Side-chain changes in a minibinder against thiosulfate sulfurtransferase PspE

Target, thiosulfate sulfurtransferase PspE: MINSLKKLFGFGPEVNYADLIQKGAIVVDVRSKDEYSNGHVNGSINIPVGSLSNNLAQLTDKSKTIITCCASGVRSASAKNILKSNGYTSVFNGGGWNSLNTKIKKQS

Starting minibinder: DSYELYFNERPEKVLALFDLAYEETGSIKEAAKLVKEAGIITKKEAKEHYDDLRKHPEGMEIYIEAFRYLLELFNQ

Predicted structure:
């Protein structure tokens, strides 16, 4: 059985996003500027997914952990692909920003 | 846990499978087929994601197309 399929059929351990952030992970919100201005994870930076590949100068250390988020998790999945294609080695899809916020609070 | 937390976990699993399938096959249509066959997303969920992405389409064309194929498969 392919190890990748086993990961997808079962949930692994829940990611401790609060711990990652405490250790220096950057939360990147890939929603539109207007969406971000109406509410976001405290401390996150905003790089809309449609222009992410052209705005990587803000993320100079490619070994640093990045947590992507958006409204529901789909744009942030695309952002993860873009970052991995550009050499970022530690990227997590954090899902919807409201859900991510809730997880961070529970884990703190 | 909240309904939003539960709902978000399902989309992350669906997207992880799609990303893997697309990396392996190079085909959006084949990746959508694999996601449908895995049985991890409902038609309702797929439509909700499709509708959200259409509101914010820039940079999302691959996923919009994937969810469109997925919805077509549900209609068959």
């Amino acid at each position: 059985m392919i190890n990748s399929l086993k990961k997808l059929f079962g949930f692994g351990p829940e990611v401790n996003y609060a711990d990652l952030i405490q250790k220096g992970a950057i939360v990147v919100d890939v929603r539109s500027k207007d969406e971000y201005s109406n509410g976001h994870v405290n401390g996150s930076i905003n790089i809309p997914v449609g222009s992410l590949s052209n705005n990587l100068a803000q993320l100079t250390d490619k070994s640093k952990t990045i947590i992507t988020c958006c409204a529901s998790g789909v744009r942030s999945a695309s952002a993860k692909n873009i970052l991995k294609s550009n050499g970022y080695t530690s990227v997590f899809n954090g899902g919807g920003w409201n859900s991510l916020n809730t997880k961070i609070k529970k884990q703190s | 846990d909240s309904y939003e937390l539960y709902f978000n976990e399902r989309p992350e699993k669906v997207l992880a499978l799609f990303d893997l399938a697309y990396e392996e096959t190079g085909s959006i249509k084949e990746a959508a087929k694999l996601v449908k066959e895995a049985g991890i997303i409902t038609k309702k969920e797929a439509k909700e994601h499709y509708d959200d992405l259409r509101k914010h389409p820039e940079g999302m064309e691959i996923y919009i197309e994937a969810f469109r194929y997925l919805l077509e498969l549900f209609n068959q």

All structures and binding outcomes described here are computed predictions, and none has been measured.

1. L5→S, L15→S and D19→Q together give an expected weaker binder than the starting design, which remains the baseline. In the binder's first helix, L15 covers target V74 and A77 and D19 hydrogen-bonds to target N81, while its loop residue L5 has no steady partner. The variant cannot be placed reliably. Lost hydrophobic cover is a plausible cause, though no change is tested alone.

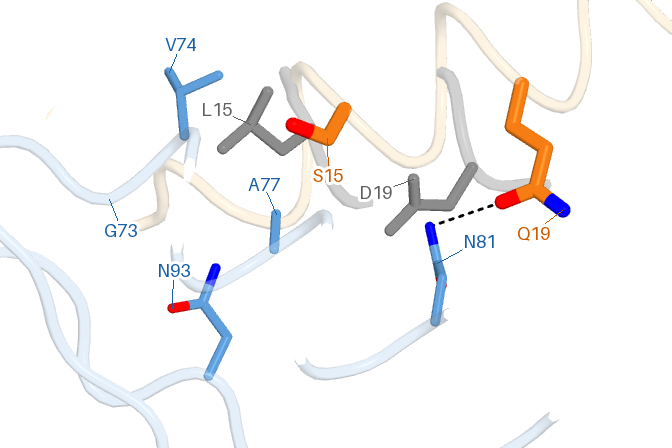
L15→S and D19→Q near target V74, A77 and N81, with old side chains gray, new ones orange and target residues blue. Throughout, dashed lines are the polar contacts of just the one model drawn; the discussion ignores those that don't recur across predictions.

2. With E58→D, the design is expected to bind about as well as the baseline, and the change is not kept. The loop glutamate only grazes target V49 and G50. Aspartate rests against G50 in a shifted pose, and binder E12 gains a hydrogen bond to target N93, without net benefit.

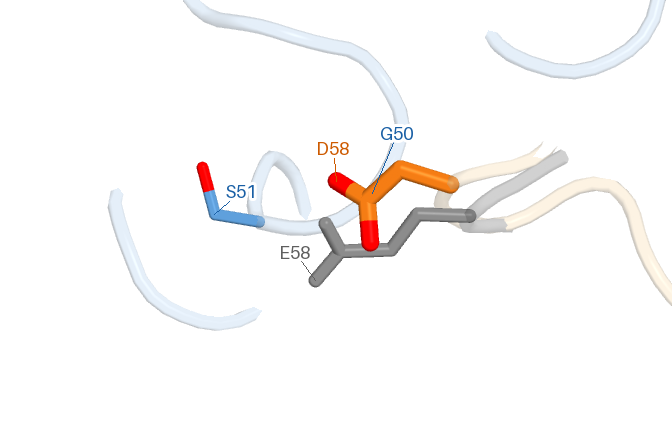
E58→D beside target G50 and S51.

3. H56→R is predicted to make a weaker binder. The loop histidine lies against target E35 and R75, whereas the arginine variant finds no dependable pose. A longer, positive side chain may be hard to accommodate beside R75, even with an acid nearby.

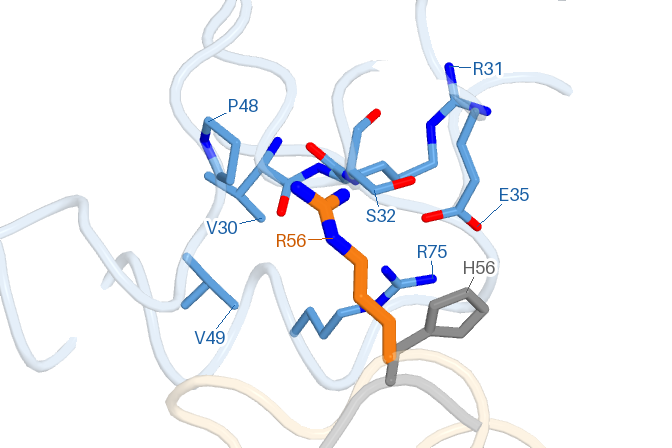
H56→R overlaid on the baseline pose, near target S32, E35 and R75.

4. Combining N8→L, K13→I and H49→T yields an expected weaker binder. In the baseline, loop residue N8 hydrogen-bonds to target S99, and H49 in helix 3 meets target S72 and V74. K13 in helix 1 bonds to the backbone of target L8 and F9 and lies along F9 and F11. The variant's placement is uncertain. Leucine and isoleucine cannot form side-chain hydrogen bonds and threonine has less reach, so any of the three could be responsible.

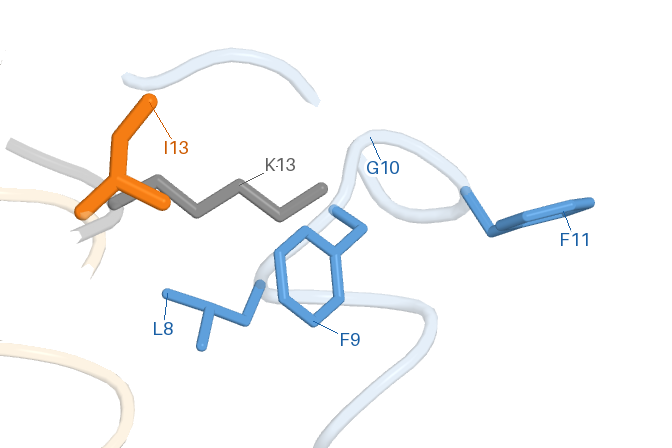
K13→I beside target L8, F9, G10 and F11.

5. The design carrying L17→F and E23→M, both in helix 1, is expected to be a weaker binder. L17 touches target L8, while E23 has no lasting contact. No reliable complex emerges. The aromatic ring may fit poorly where leucine meets leucine, but its effect cannot be separated from the methionine's.

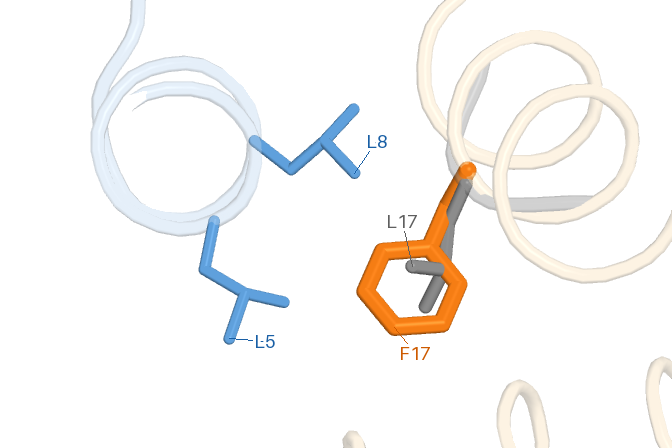
L17→F overlaid on the baseline pose, beside target L5 and L8.

6. E12→N gives a predicted weaker binder. This helix 1 glutamate only brushes target N93, yet replacing it leaves the pose unresolved. So faint a contact does not explain the result, although the lost negative charge may matter.

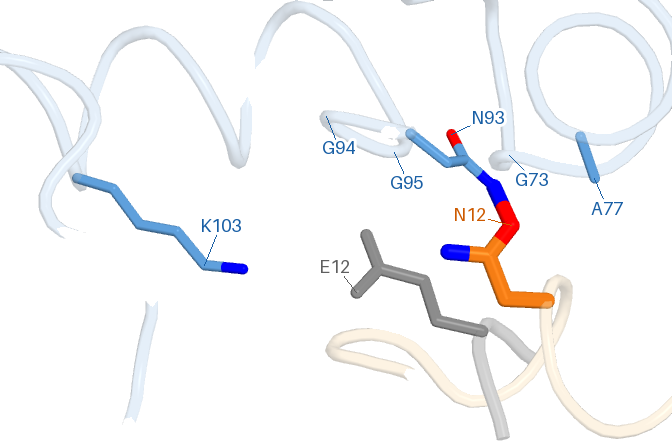
E12→N near target A77, N93, G94 and K103.

7. After L15→Y, E58→N and F67→I, a weaker binder is expected. Binder L15 and F67, from helices 1 and 4, converge on target V74, while loop residue E58 sits at the margin. The variant has no trustworthy placement. Enlarging one side chain and shrinking the other may spoil the fit around V74.

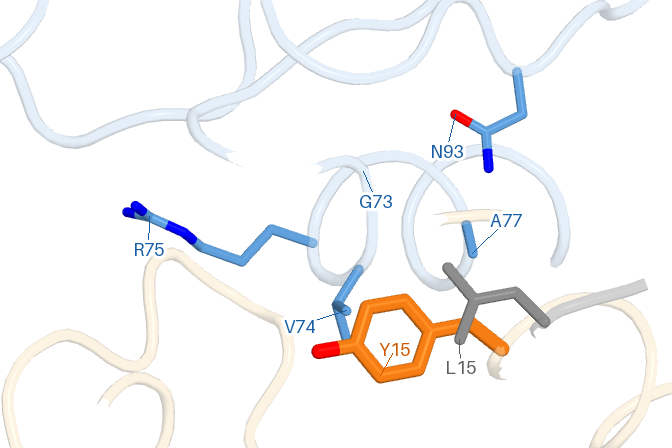
L15→Y overlaid on the baseline pose, near target G73, V74 and A77.

8. L53→Y with E58→I is also expected to be a weaker binder. L53 in helix 3 is another partner of target V74, and E58 skims target V49 and G50. With no settled pose, crowding by tyrosine and the loss of a polar loop residue both remain possible explanations.

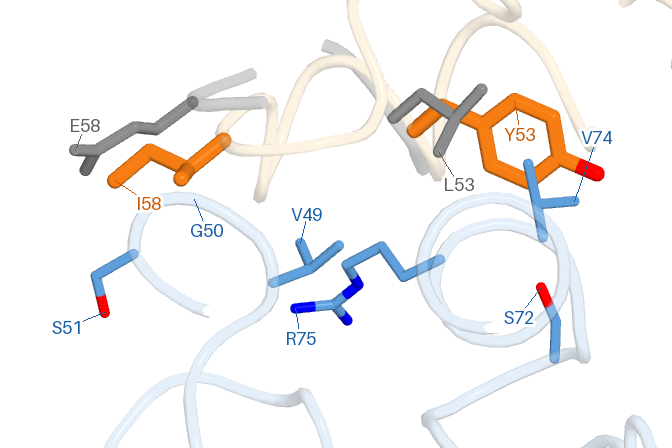
L53→Y and E58→I overlaid on the baseline pose, near target V49, G50, V74 and R75.

9. D19→V produces a predicted weaker binder. The helix 1 aspartate hydrogen-bonds to target N81, and the valine variant cannot be positioned with confidence. Valine offers that amide no polar partner and is a poor helix former, either of which could contribute.

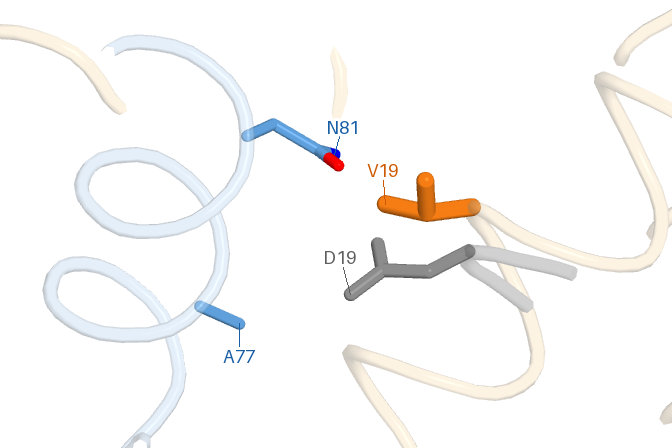
D19→V overlaid on the baseline pose, beside target A77 and N81.

10. E4→I leaves expected binding essentially unchanged and is not carried forward. The pose shifts, but neither side chain holds a steady target contact from this spot in the binder's opening loop. The added hydrophobic surface apparently finds nothing to cover.

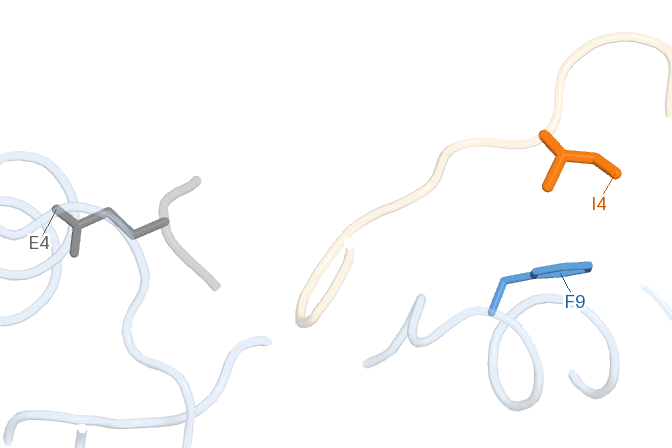
E4→I near target F9, with the old binder overlaid on the new pose.

11. E12→Y and L20→W together make an expected weaker binder. Within helix 1, E12 lightly touches target N93 and L20 rests on target S4 and L8. The variant's pose is unreliable. Both rings add bulk, and tyrosine removes the same charge as step 6, but the effects are not separated.

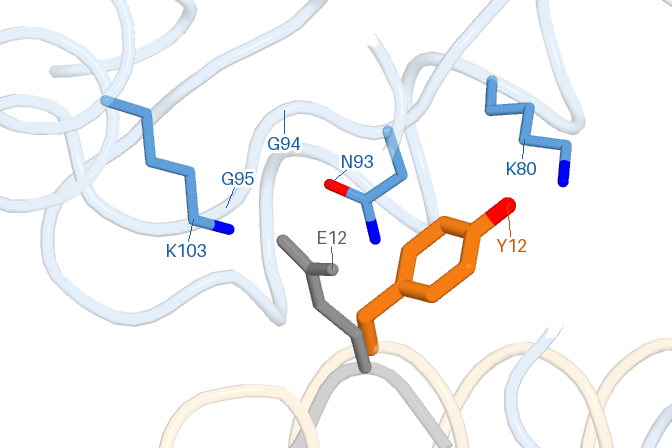
E12→Y overlaid on the baseline pose, near target K80, N93 and K103.

12. E9→N is expected to give a stronger binder, and this design becomes the baseline. The loop glutamate has no stable partner, whereas asparagine hydrogen-bonds to both the backbone and side chain of target N93. Its amide can donate as well as accept, which probably suits this site. The pose also shifts: binder Y6 meets target G12, binder F7 pairs backbone to backbone with that glycine, and binder N8 bonds to target K80.

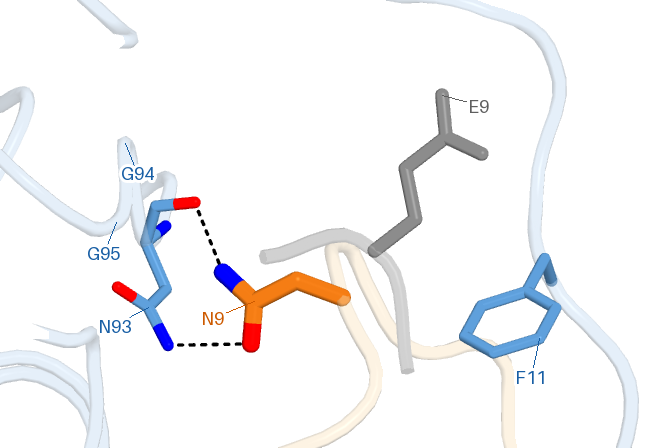
E9→N near target F11, N93, G94 and G95.

13. With H49→M, a far weaker binder is expected. In the new baseline, this helix 3 histidine hydrogen-bonds to target S72 while lying against S72 and V74. The methionine variant has no credible pose, suggesting that a flexible nonpolar chain cannot stand in for the compact polar ring.

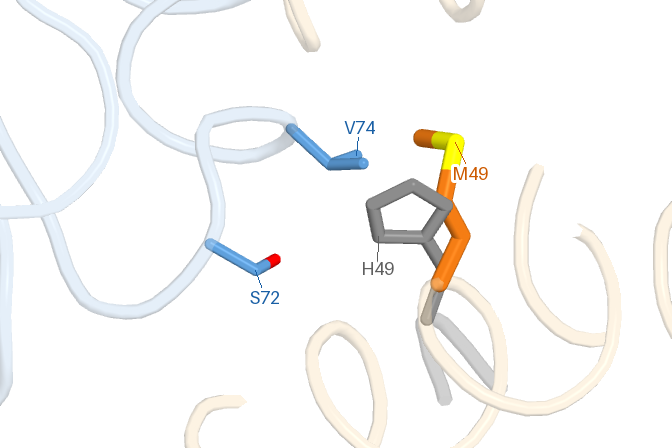
H49→M overlaid on the baseline pose, beside target S72 and V74.

14. L34→I makes a predicted stronger binder and joins the baseline. Neither residue keeps a target contact from this position in helix 2, so the contacts do not explain the gain. An effect on the binder's own packing is possible.

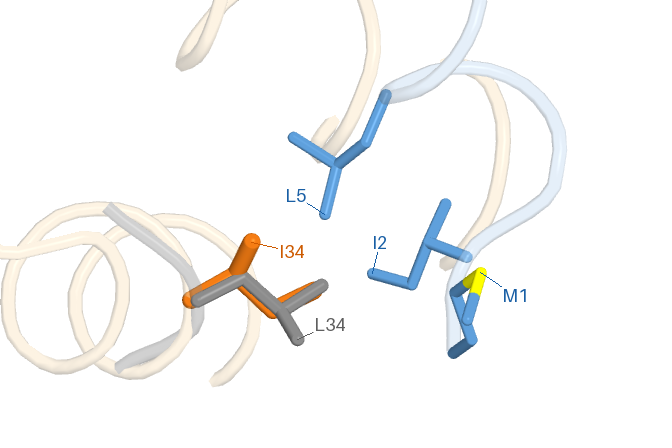
L34→I shown with target M1, I2 and L5.

15. The M60→D variant is expected to be a much weaker binder. The loop methionine spreads across target V49, V74, R75 and S78, and with aspartate the complex becomes uncertain. Despite the nearby arginine, a short charged group probably covers this partly hydrophobic patch poorly and is costly to strip of water.

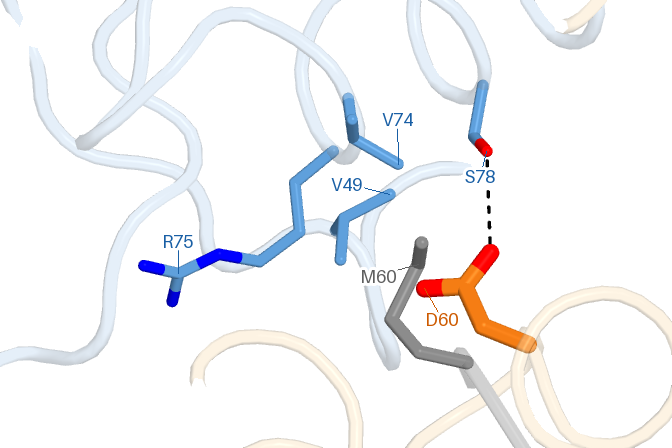
M60→D among target V49, V74, R75 and S78.

16. E12→D is expected to make neither a stronger nor a weaker binder, so the baseline stands. E12 now lies against target A77 and forms a salt bridge with target K80. Aspartate keeps the bridge and adds a hydrogen bond to target N93. As the pose shifts, however, binder F7 loses its contacts with target F9 and G12, and binder N8 its bond to K80. Set beside step 6, this suggests that charge matters more than length here.

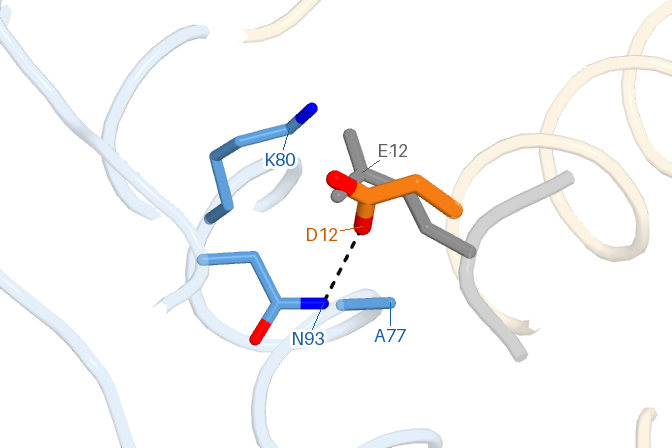
E12→D beside target A77, K80 and N93.

17. H49→Y results in an expected weaker binder. Tyrosine still touches target V74 but gives up histidine's hold on target S72, which bonds to binder D52 instead. Binder F7, L53 and F67 lose contact with target F9, R75 and V74, respectively. The larger ring seems to disturb the surrounding fit.

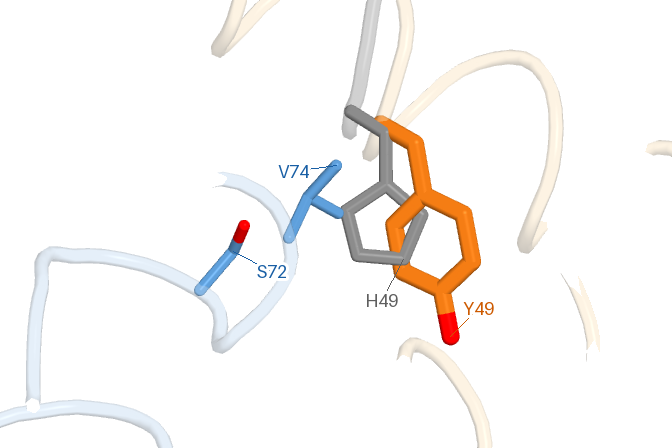
H49→Y beside target S72 and V74.

18. P11→A, E12→D and D19→N, all in helix 1, give an expected stronger binder and enter the baseline. Alanine retains proline's contact with target G73 but not V74. D12 keeps the salt bridge to target K80 and bonds to target N93, while position 19 only grazes target N81 before and after. Binder N8 loses its bond to K80, and binder M60 its contact with V74. Since E12→D alone is neutral, the gain presumably needs at least one of the other changes, though the contacts do not show why.

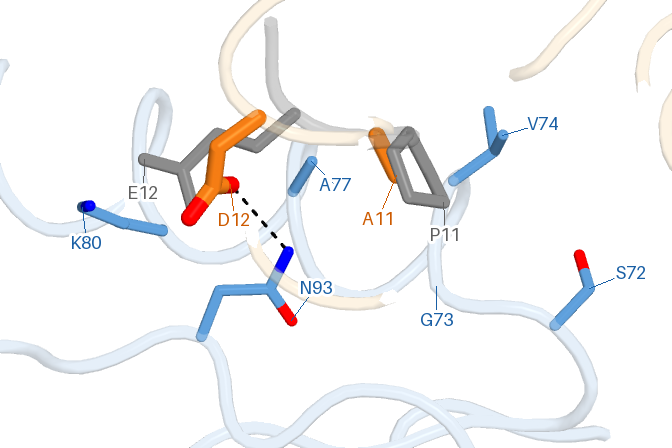
P11→A and E12→D near target G73, V74, K80 and N93.

19. Pairing L15→I with A16→Q yields a predicted stronger binder, and both helix 1 changes are kept. Isoleucine stays on target V74 and A77 but leaves S78, while glutamine just reaches target N81 from a previously unengaged position. Binder D12 loses its hydrogen bond to target N93, and binder M60 no longer touches S78. A snugger aliphatic fit or the new polar contact might help, but neither change can be credited alone.

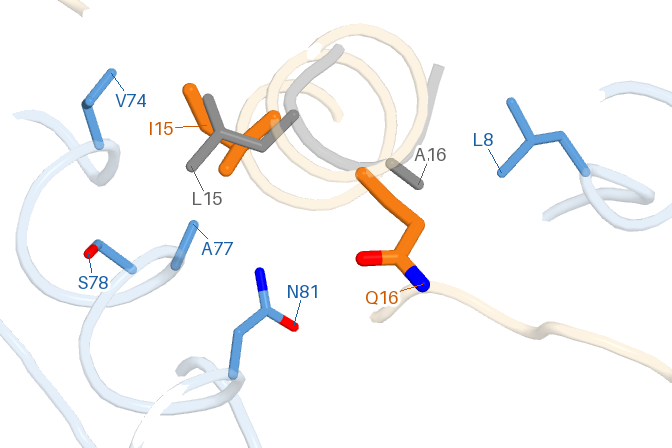
L15→I and A16→Q near target V74, A77, S78 and N81.

The design from step 19 is the best overall. It carries E9→N, P11→A, E12→D, L15→I, A16→Q, D19→N and L34→I, has a confidently modelled interface, and is expected to be a far stronger binder than the start.

Final minibinder: DSYELYFNNRADKVIQLFNLAYEETGSIKEAAKIVKEAGIITKKEAKEHYDDLRKHPEGMEIYIEAFRYLLELFNQ

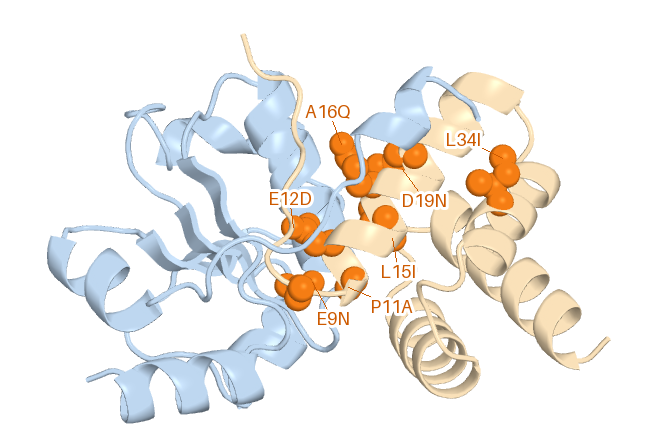
The whole final complex, with the target pale blue, the binder pale orange and side chains that differ from the start as orange spheres.

Against PspE, the predictions favor close hydrophobic cover of target V74 and its neighbors V49, R75 and A77, supplied by binder I15, L53, M60 and F67. Histidines suit the polar rim of this patch, with binder H49 bonding to target S72 and binder H56 to target E35. Target K80 and N93 are best met by an acid at binder position 12 and a neutral amide at position 9, supported by binder N8. Binder F7 pairs with the backbone of target G10 and G12 and, with binder L5 and L17, covers target L8. Away from the interface, isoleucine is favored at binder position 34.

The predictions most strongly disfavor methionine at binder position 49 and aspartate at 60. They also count against tyrosine at 49, arginine at 56, loss of the acid at 12 and valine in place of a small polar residue at 19. New aromatic rings at 15, 17, 20 and 53 appear only in designs predicted to bind more weakly, but always alongside other changes, so that warning is less certain.